Biochemist: The target is an N-acetyltransferase from an Anaerolineae bacterium, with this sequence: MNFDANELEVINNTEAQRFEIHLGDDLAVLEYMNFGSNIAYTHTEVPPAYEGKGVGARLAHAALEYAKEQGLKVNPVCPYVKSYLRRHPEYESIIWGN

The starting binder is a nanobody, numbered sequentially along its chain: DVQLVESGGGLVQAGGSLRVSCAASGRTSGIYEMGWFRQAPGKEREFVAAIIWSSGRTYYADSVKGRFTISRDSAKNTVYLQMNSLKPEDTAVYYCAAIVPIYEDDDDPSFSDLYWGQGTQVTVSS

This is the structural model for those sequences.
């Protein structure tokens, strides 16, 4: 057990419109679409070998902090991000429609 | 659930105009936003235009500003994209998108679902 999600680099791949974590030859992603003044987080996928190790949470955290930094409201379309937001009420002010 | 049906795609010469429309049906009360995305072969799907349903406020990608106009008919739950001064690089499948919130409980945050149409092909010939 030498995996530490806190050491993972999250890359914003603006060409592919997704946040990425490179896990060797595998890739964890959180996909987005920008609707002008708001950003929709549409899909989260973590390779099965890395499930339950905090990779998805690190992606969600990076995505929500990015929206805060850019002044964007968030549409949490993806079920993972919806669940993350229910557990993290500190982001309530940036949820689109509030 | 919500169904989105695009229409109006086709073949048009460069410099020409085309209007595509998207009718929403099903559980459409409370639509937050509708918009258009496009995808050319071998490229990522990209934002084109959006309209916020309650206010009518519009947003455009830089590549289409001044040429494309998004509008709505709220009585028909329909969004339109008027495309003028078309260029060959506008060739793509155009997808309608809708963001529809879930407000069944007052305790729920304003979470939403994203719906897509099947797309309509726009081809701009030189």
């Amino acid at each position: 057990m030498n995996f530490d999600a806190n050491e993972l680099e999250v890359i914003n791949n603006t060409e592919a419109q997704r946040f990425e974590i490179h896990l060797g030859d595998d890739l964890a992603v959180l996909e987005y679409m920008n609707f002008g003044s708001n950003i929709a987080y549409t899909h989260t996928e973590v390779p099965p070998a890395y499930e339950g190790k905090g990779v998805g949470a690190r992606l969600a955290h990076a995505a929500l902090e990015y929206a805060k930094e850019q002044g964007l409201k968030v549409n949490p379309v993806c079920p993972y991000v919806k669940s993350y937001l229910r557990r993290h009420p500190e982001y309530e002010s940036i949820i689109w429609g509030n | 659930d919500v169904q989105l049906v695009e229409s109006g795609g086709g073949l048009v010469q460069a410099g020409g105009s085309l209007r595509v429309s998207c009718a929403a049906s099903g559980r459409t009360s409370g639509i937050y936003e509708m918009g258009w995305f496009r995808q050319a072969p071998g490229k990522e799907r990209e934002f084109v235009a959006a309209i916020i349903w309650s206010s009518g406020r519009t947003y455009y990608a830089d590549s289409v500003k001044g040429r494309f106009t998004i509008s709505r008919d709220s009585a028909k739950n329909t969004v339109y994209l008027q495309m003028n001064s078309l260029k060959p690089e506008d060739t793509a499948v155009y997808y309608c998108a809708a963001i529809v919130p879930i407000y069944e409980d007052d305790d729920d945050p304003s979470f939403s679902d994203l719906y897509w149409g099947q797309g309509t092909q726009v081809t701009v010939s030189s």

All structures and binding outcomes here are computed, not measured.

What does D108P+S110G do in the binder's CDR3?

Structural biologist: Predicted affinity rises. Asp108 has no stable partner, whereas Pro108 rests against the target's Glu92 and Ile95. Position 110 only grazes the target either way, but binder Ser112 gains a main-chain hydrogen bond with target Pro76. Rigid proline and flexible glycine may together help the loop fit, though their effects can't be separated. This variant becomes the parent.

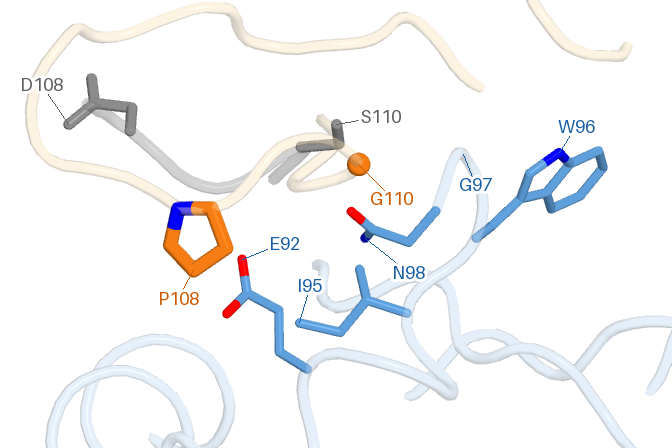
D108P+S110G near target Glu92, Ile95 and Trp96, with old side chains gray, new ones orange and target residues blue. These views use one predicted model apiece and draw its polar contacts as dashes; the text goes by what most predictions agree on, which may be fewer bonds.

Biochemist: What about E33A+G110P, in CDR1 and CDR3?

Structural biologist: It comes out behind in the prediction. Ala33 still touches target Phe35 but cannot make the glutamate's hydrogen bond to target Asn38. Pro110 gains packing and a backbone hydrogen bond with target Trp96, while binder Pro108 leaves target Ile95. Either the missing bond or a stiffer loop could be responsible.

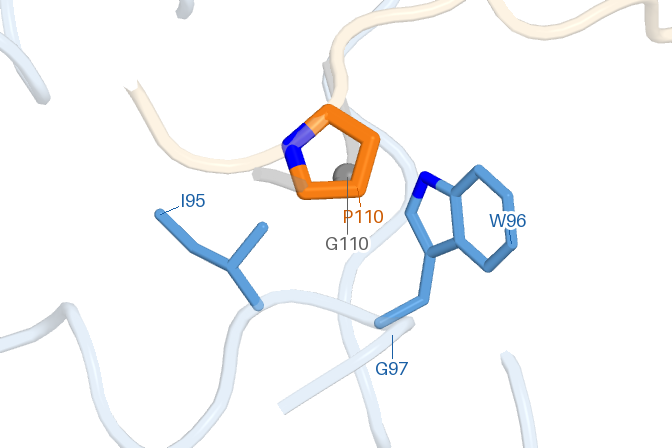
G110P beside target Ile95, Trp96 and Gly97.

Biochemist: And F111N, one residue further along CDR3?

Structural biologist: Predicted affinity falls. The parent's Phe111 lies against target Pro76 and the helix residues Lys82, Leu85 and Arg86. Asparagine keeps only Lys82, adding a hydrogen bond to it, and binder Ser112 loses its bond to Pro76. A polar contact seems a poor exchange for covering that patch.

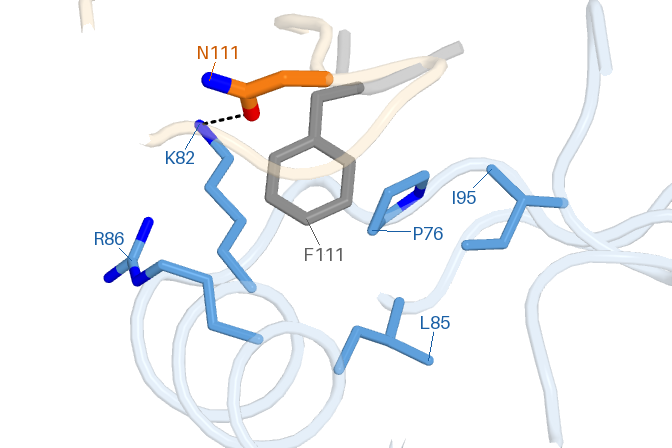
F111N among target Pro76, Lys82, Leu85 and Arg86.

Biochemist: How does F111D compare with the parent?

Structural biologist: It is a large predicted loss. No reliable bound arrangement emerges, so there are no new contacts to interpret. Aspartate might look suited to the target's Lys82 and Arg86, but their long hydrocarbon stems, together with Pro76 and Leu85, probably call for a nonpolar partner.

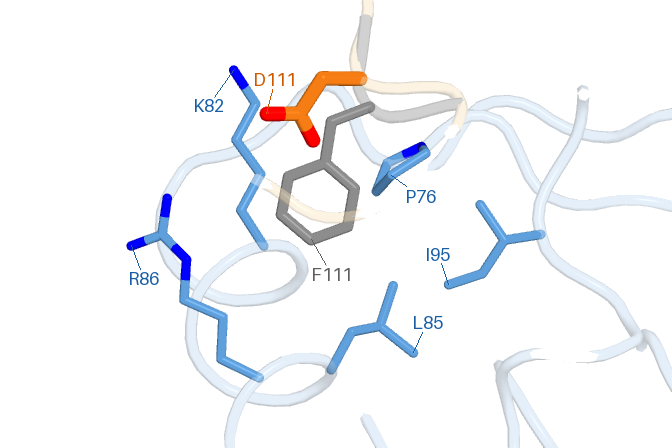
F111D with target Pro76, Lys82, Leu85 and Arg86.

Biochemist: What happens with I99L+D113E, both in CDR3?

Structural biologist: The modelled interface improves. Leu99 keeps the contact with target Phe35 and also reaches Asn75, to which binder Ser112 now hydrogen-bonds. The binder's Arg45 and Ala97 pick up target Gln17 and Phe35, respectively. Glu113 gives up the aspartate's salt bridge with target Lys82, so the gains apparently outweigh that ion pair. Both mutations are carried forward.

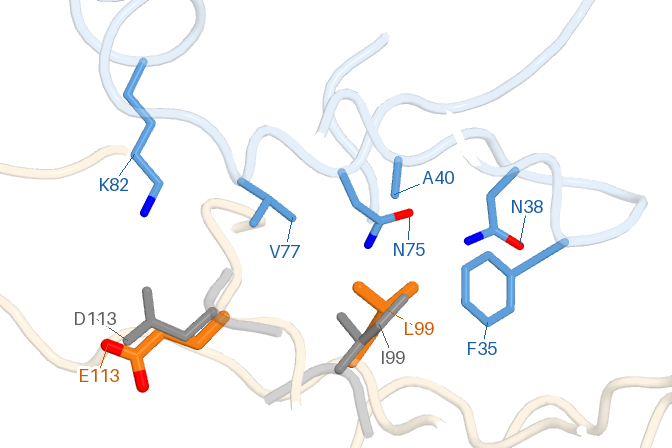
I99L+D113E near target Phe35, Asn75 and Lys82.

Biochemist: How does Y32L fare in CDR1?

Structural biologist: Predicted affinity is lower. Leucine touches target Trp96 as tyrosine does, but backbone hydrogen bonds disappear from binder Arg45 to target Gln17 and from binder Pro109 to target Asn98. Tyrosine's shape may seat the binder better against the tryptophan.

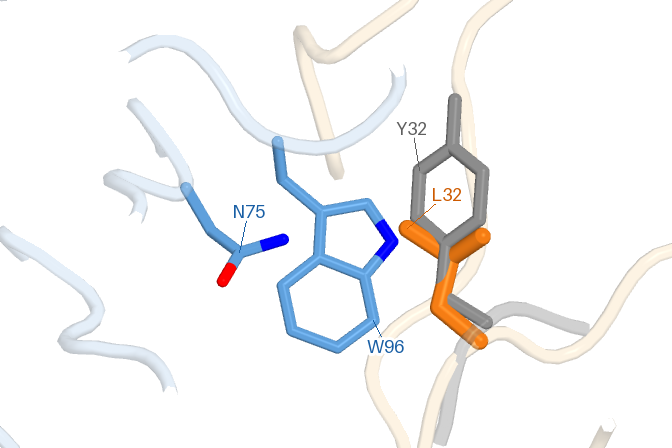
Y32L beside target Asn75 and Trp96.

Biochemist: And Y32H+D107G, pairing that position with one in CDR3?

Structural biologist: The modelled interface deteriorates sharply. His32 still meets target Trp96, but Gly107 loses the aspartate's salt bridge to target Arg86. Binder Ser112 also loses its backbone bonds with target Pro76 and Lys82, although binder Glu113 now pairs with that lysine. Glycine may loosen the loop, but histidine could share the blame.

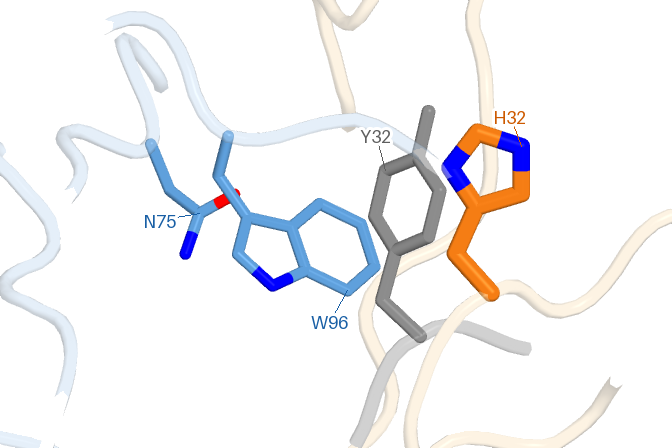
Y32H next to target Asn75 and Trp96.

Biochemist: What does the mutation F111W do?

Structural biologist: It gives a predicted loss. Tryptophan retains the target's Pro76, Lys82 and Arg86 but misses Leu85 and Ile95, both of which phenylalanine reaches in this parent. Binder Ser112 also drops its backbone bond to Lys82. The site seems to select for shape as well as hydrophobicity.

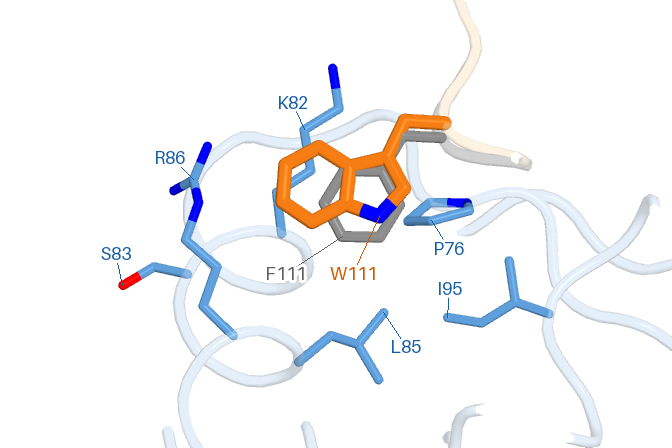
F111W among target Pro76, Lys82, Leu85, Arg86 and Ile95.

Biochemist: What about D107T?

Structural biologist: It comes out ahead in the prediction. Threonine surrenders the salt bridge and only brushes target Arg86, but its neighbours in the binder take over: Asp106 makes a backbone hydrogen bond to that arginine, and Pro108 settles against it. The loop may hold Arg86 better this way than through one ion pair. D107T joins the parent.

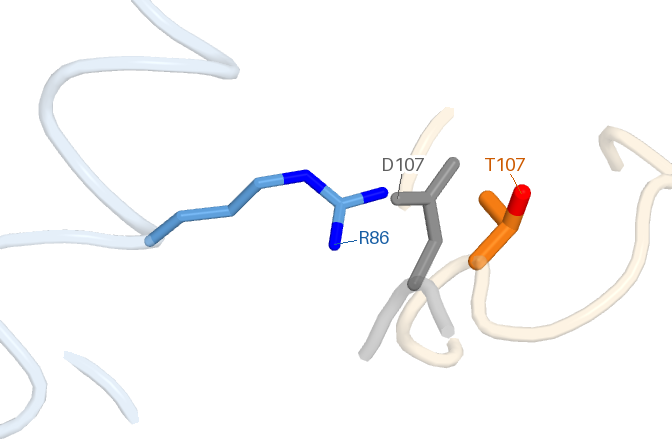
D107T beside target Arg86.

Biochemist: How does Y32N+T107N turn out?

Structural biologist: Predicted affinity falls steeply. Asn32 stays in touch with target Trp96, and Asn107 gains a hydrogen bond to target Arg86. However, binder Asp106 loses its own bond to Arg86, and binder Ser112 loses its backbone bonds with target Pro76 and Lys82. That disrupted network may explain the result, which can't be assigned to either mutation alone.

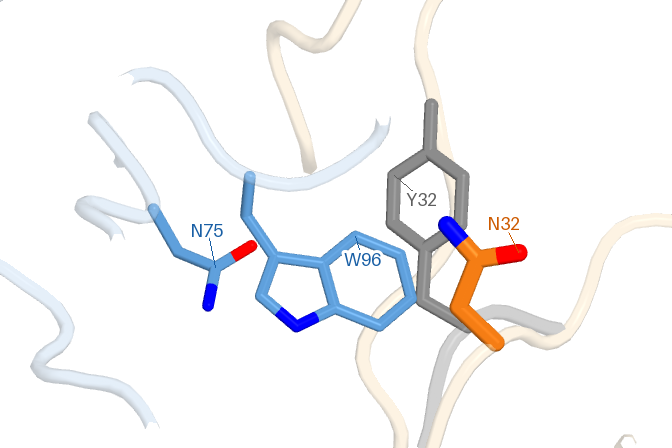
Y32N near target Asn75 and Trp96.

Biochemist: And R57S, over in CDR2?

Structural biologist: Predicted affinity is higher, and the parent now carries Ser57. Neither arginine nor serine makes a lasting contact with the target here, and no contact changes elsewhere, so the interface offers no explanation for the gain.

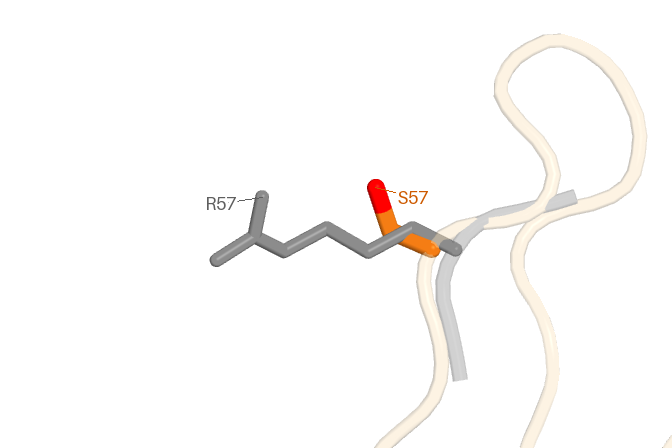
R57S, with no target residue near enough to draw.

Biochemist: Staying in CDR2, what does I52P do?

Structural biologist: It comes out far behind in the prediction. Ile52 leans on target Trp96, and proline loses that contact. The binder's framework Glu44 also parts from target Ala16. Besides removing a hydrophobic partner for the tryptophan, proline may distort the start of the loop.

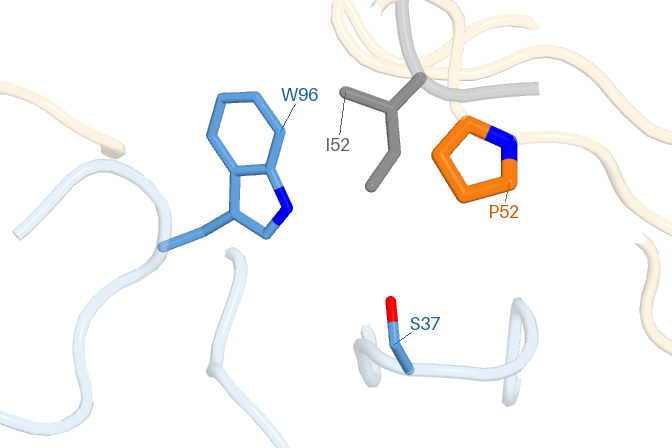
I52P near target Ser37 and Trp96.

Biochemist: What about D106Y in CDR3?

Structural biologist: Predicted affinity falls. The backbone hydrogen bond to target Arg86 survives, and the ring finds no new partner, so the contacts don't account for it. Possibly the aspartate's charge is useful near a basic patch, or it simply suits an exposed position better.

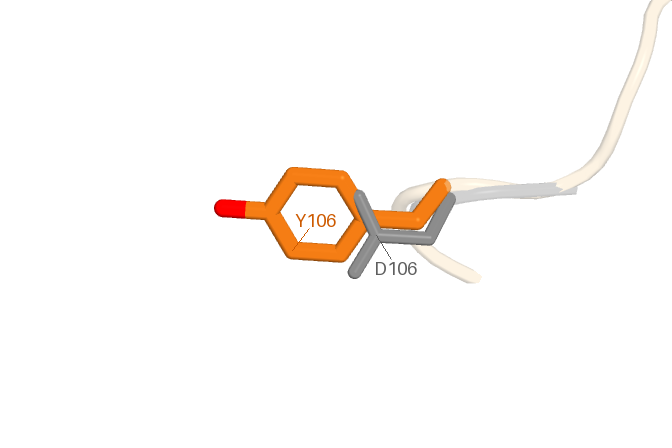
D106Y, with no target residue close enough to show.

Biochemist: How about I102D+S112F, in the same loop?

Structural biologist: That is a large predicted loss. Where Ile102 only skims target Lys82, Asp102 forms a salt bridge with it, as does binder Glu113. Phe112 keeps the backbone bonds and lies against target Asn75 and Trp96, but loses serine's hydrogen bond to Asn75. The added contacts may come at the price of crowding or a partly buried charge.

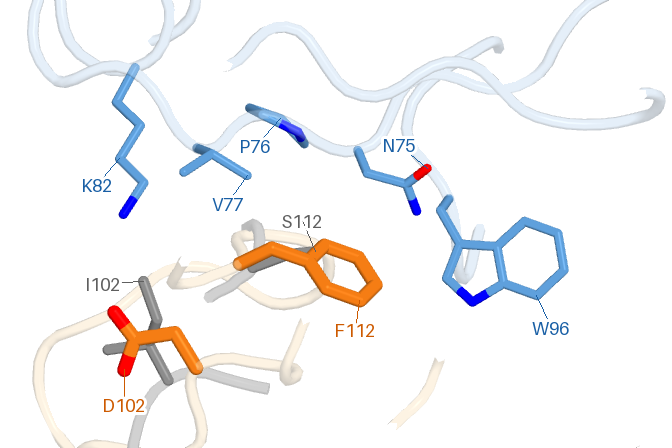
I102D+S112F among target Asn75, Pro76, Lys82 and Trp96.

Biochemist: And S112T by itself?

Structural biologist: Predicted affinity is much lower. Threonine preserves the backbone bonds with target Pro76 and Lys82, yet despite its hydroxyl it only presses against target Asn75, without the hydrogen bond. Binder Glu44 and Phe47 also lose target Ala16 and Gly36, respectively. I infer a tight site, where even an extra methyl group keeps the hydroxyl from lining up.

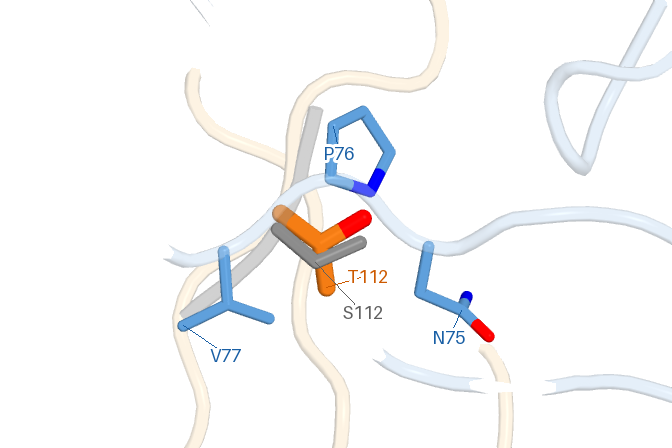
S112T beside target Asn75, Pro76 and Val77.

Biochemist: What comes of Y32S+P109V, in CDR1 and CDR3?

Structural biologist: Predicted affinity falls a long way, and the binder can't be placed on the target with confidence. In the parent, Tyr32 rests on target Trp96, while Pro109 lightly touches that residue and Ile95. Removing the aromatic ring, freeing the loop's backbone, or both could be the cause.

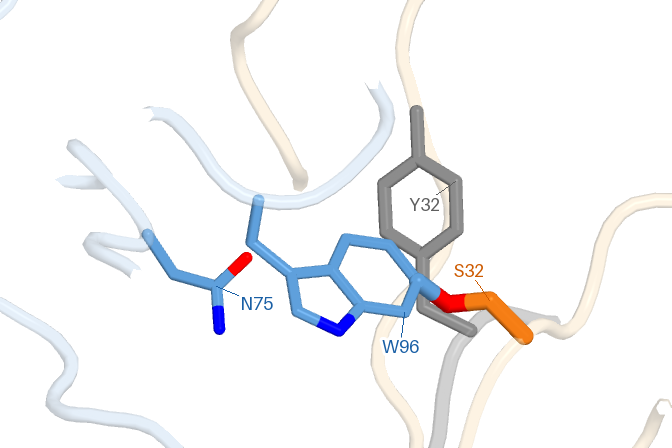
Y32S with target Asn75 and Trp96.

Biochemist: And the adjacent mutations G110F+F111P?

Structural biologist: The variant lands far behind in the prediction, with no dependable model of the complex. The parent's Gly110 lies just within reach of target residues 74 to 76, Ile95 and Trp96, where a ring may not fit. Proline, meanwhile, is unlikely to cover the target helix as Phe111 does.

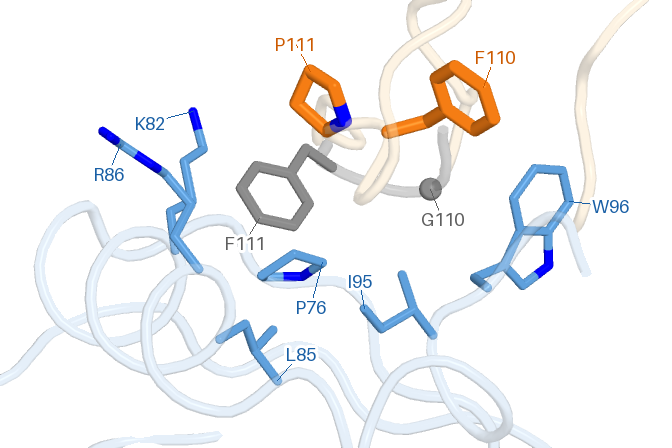
G110F+F111P with target Pro76, Lys82, Leu85, Arg86 and Trp96.

Biochemist: What does Y32F+Y59H do, across CDR1 and CDR2?

Structural biologist: The modelled interface deteriorates. Phe32 keeps the contact with target Trp96. His59 keeps target Ser37 and adds Gly36, which the binder's Phe47 no longer touches. These small shifts don't reveal whether the missing hydroxyl at 32 or the smaller ring at 59 matters more.

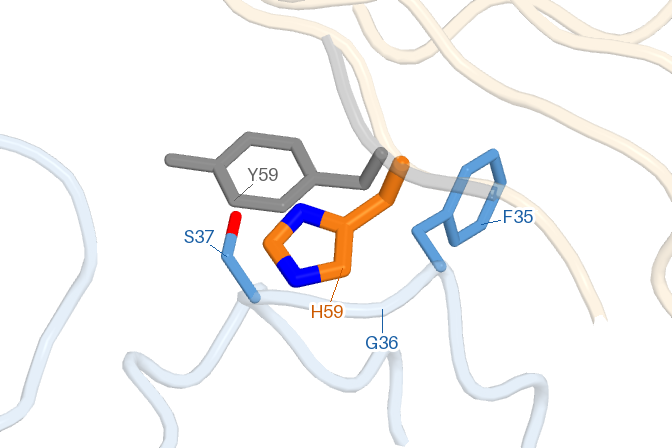
Y59H near target Phe35, Gly36 and Ser37.

Biochemist: How does T107S+G110W fare?

Structural biologist: It brings a heavy predicted loss. Trp110 makes a backbone hydrogen bond to target Asn98, and its neighbours gain contact with target Ile95. But binder residues 106, 107 and 108 all let go of target Arg86. The bulky ring may pull the loop out of place, though serine could contribute.

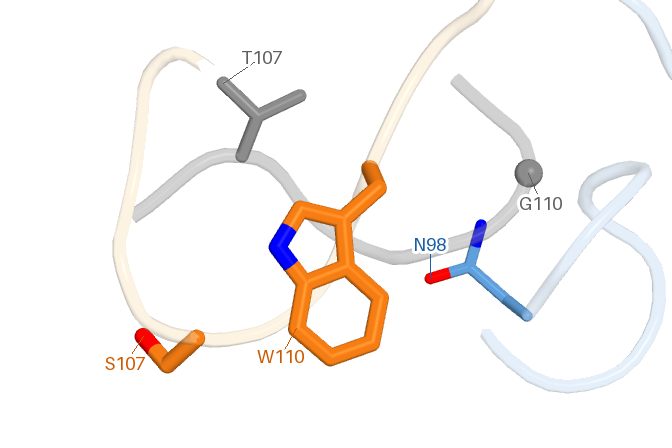
T107S+G110W near target Asn98, with the old binder laid onto the new pose.

Biochemist: Which design is best overall?

Structural biologist: The one carrying R57S+I99L+D107T+D108P+S110G+D113E. Its predicted affinity is far higher than the starting nanobody's, and its interface is modelled with confidence. Its sequence is: DVQLVESGGGLVQAGGSLRVSCAASGRTSGIYEMGWFRQAPGKEREFVAAIIWSSGSTYYADSVKGRFTISRDSAKNTVYLQMNSLKPEDTAVYYCAALVPIYEDDTPPGFSELYWGQGTQVTVSS

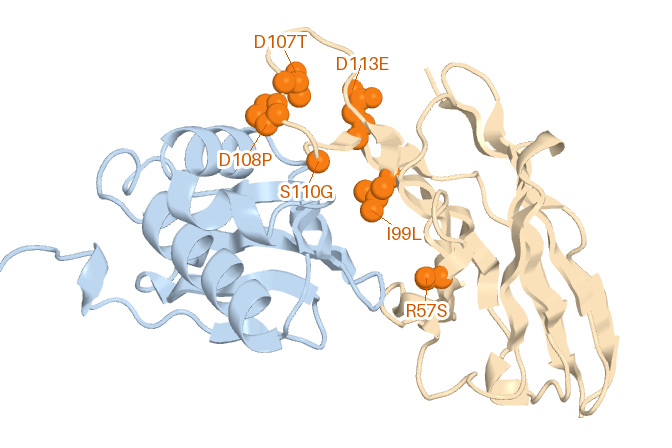
The final complex, with the target pale blue, the binder pale orange and side chains that differ from the start as orange spheres.

Biochemist: So what does this target want from a binder?

Structural biologist: The predictions favor nonpolar cover for three patches. Target Met33 and Phe35 meet the binder's framework Phe37, Phe47 and Trp116, along with Leu99, while binder Glu33 hydrogen-bonds to nearby target Asn38. Target Trp96 takes binder Tyr32 and Ile52, and every variant replacing either falls behind. The patch formed by target Pro76, Lys82, Leu85 and Arg86 prefers phenylalanine at binder position 111 to asparagine, aspartate or tryptophan.

They also favor a closely fitted CDR3. Position 112 needs a small serine, bonding to target Asn75, Pro76 and Lys82. Glycine suits 110, and threonine at 107 appears to let binder Asp106 and Pro108 engage target Arg86. Serine at 57 helps for reasons the contacts don't show.

The predictions argue against extra bulk at 110 or 112, proline at 52, and trading the loop's backbone hydrogen bonds for new side-chain contacts. Salt bridges are a poor guide here, since two of the predicted gains each give one up.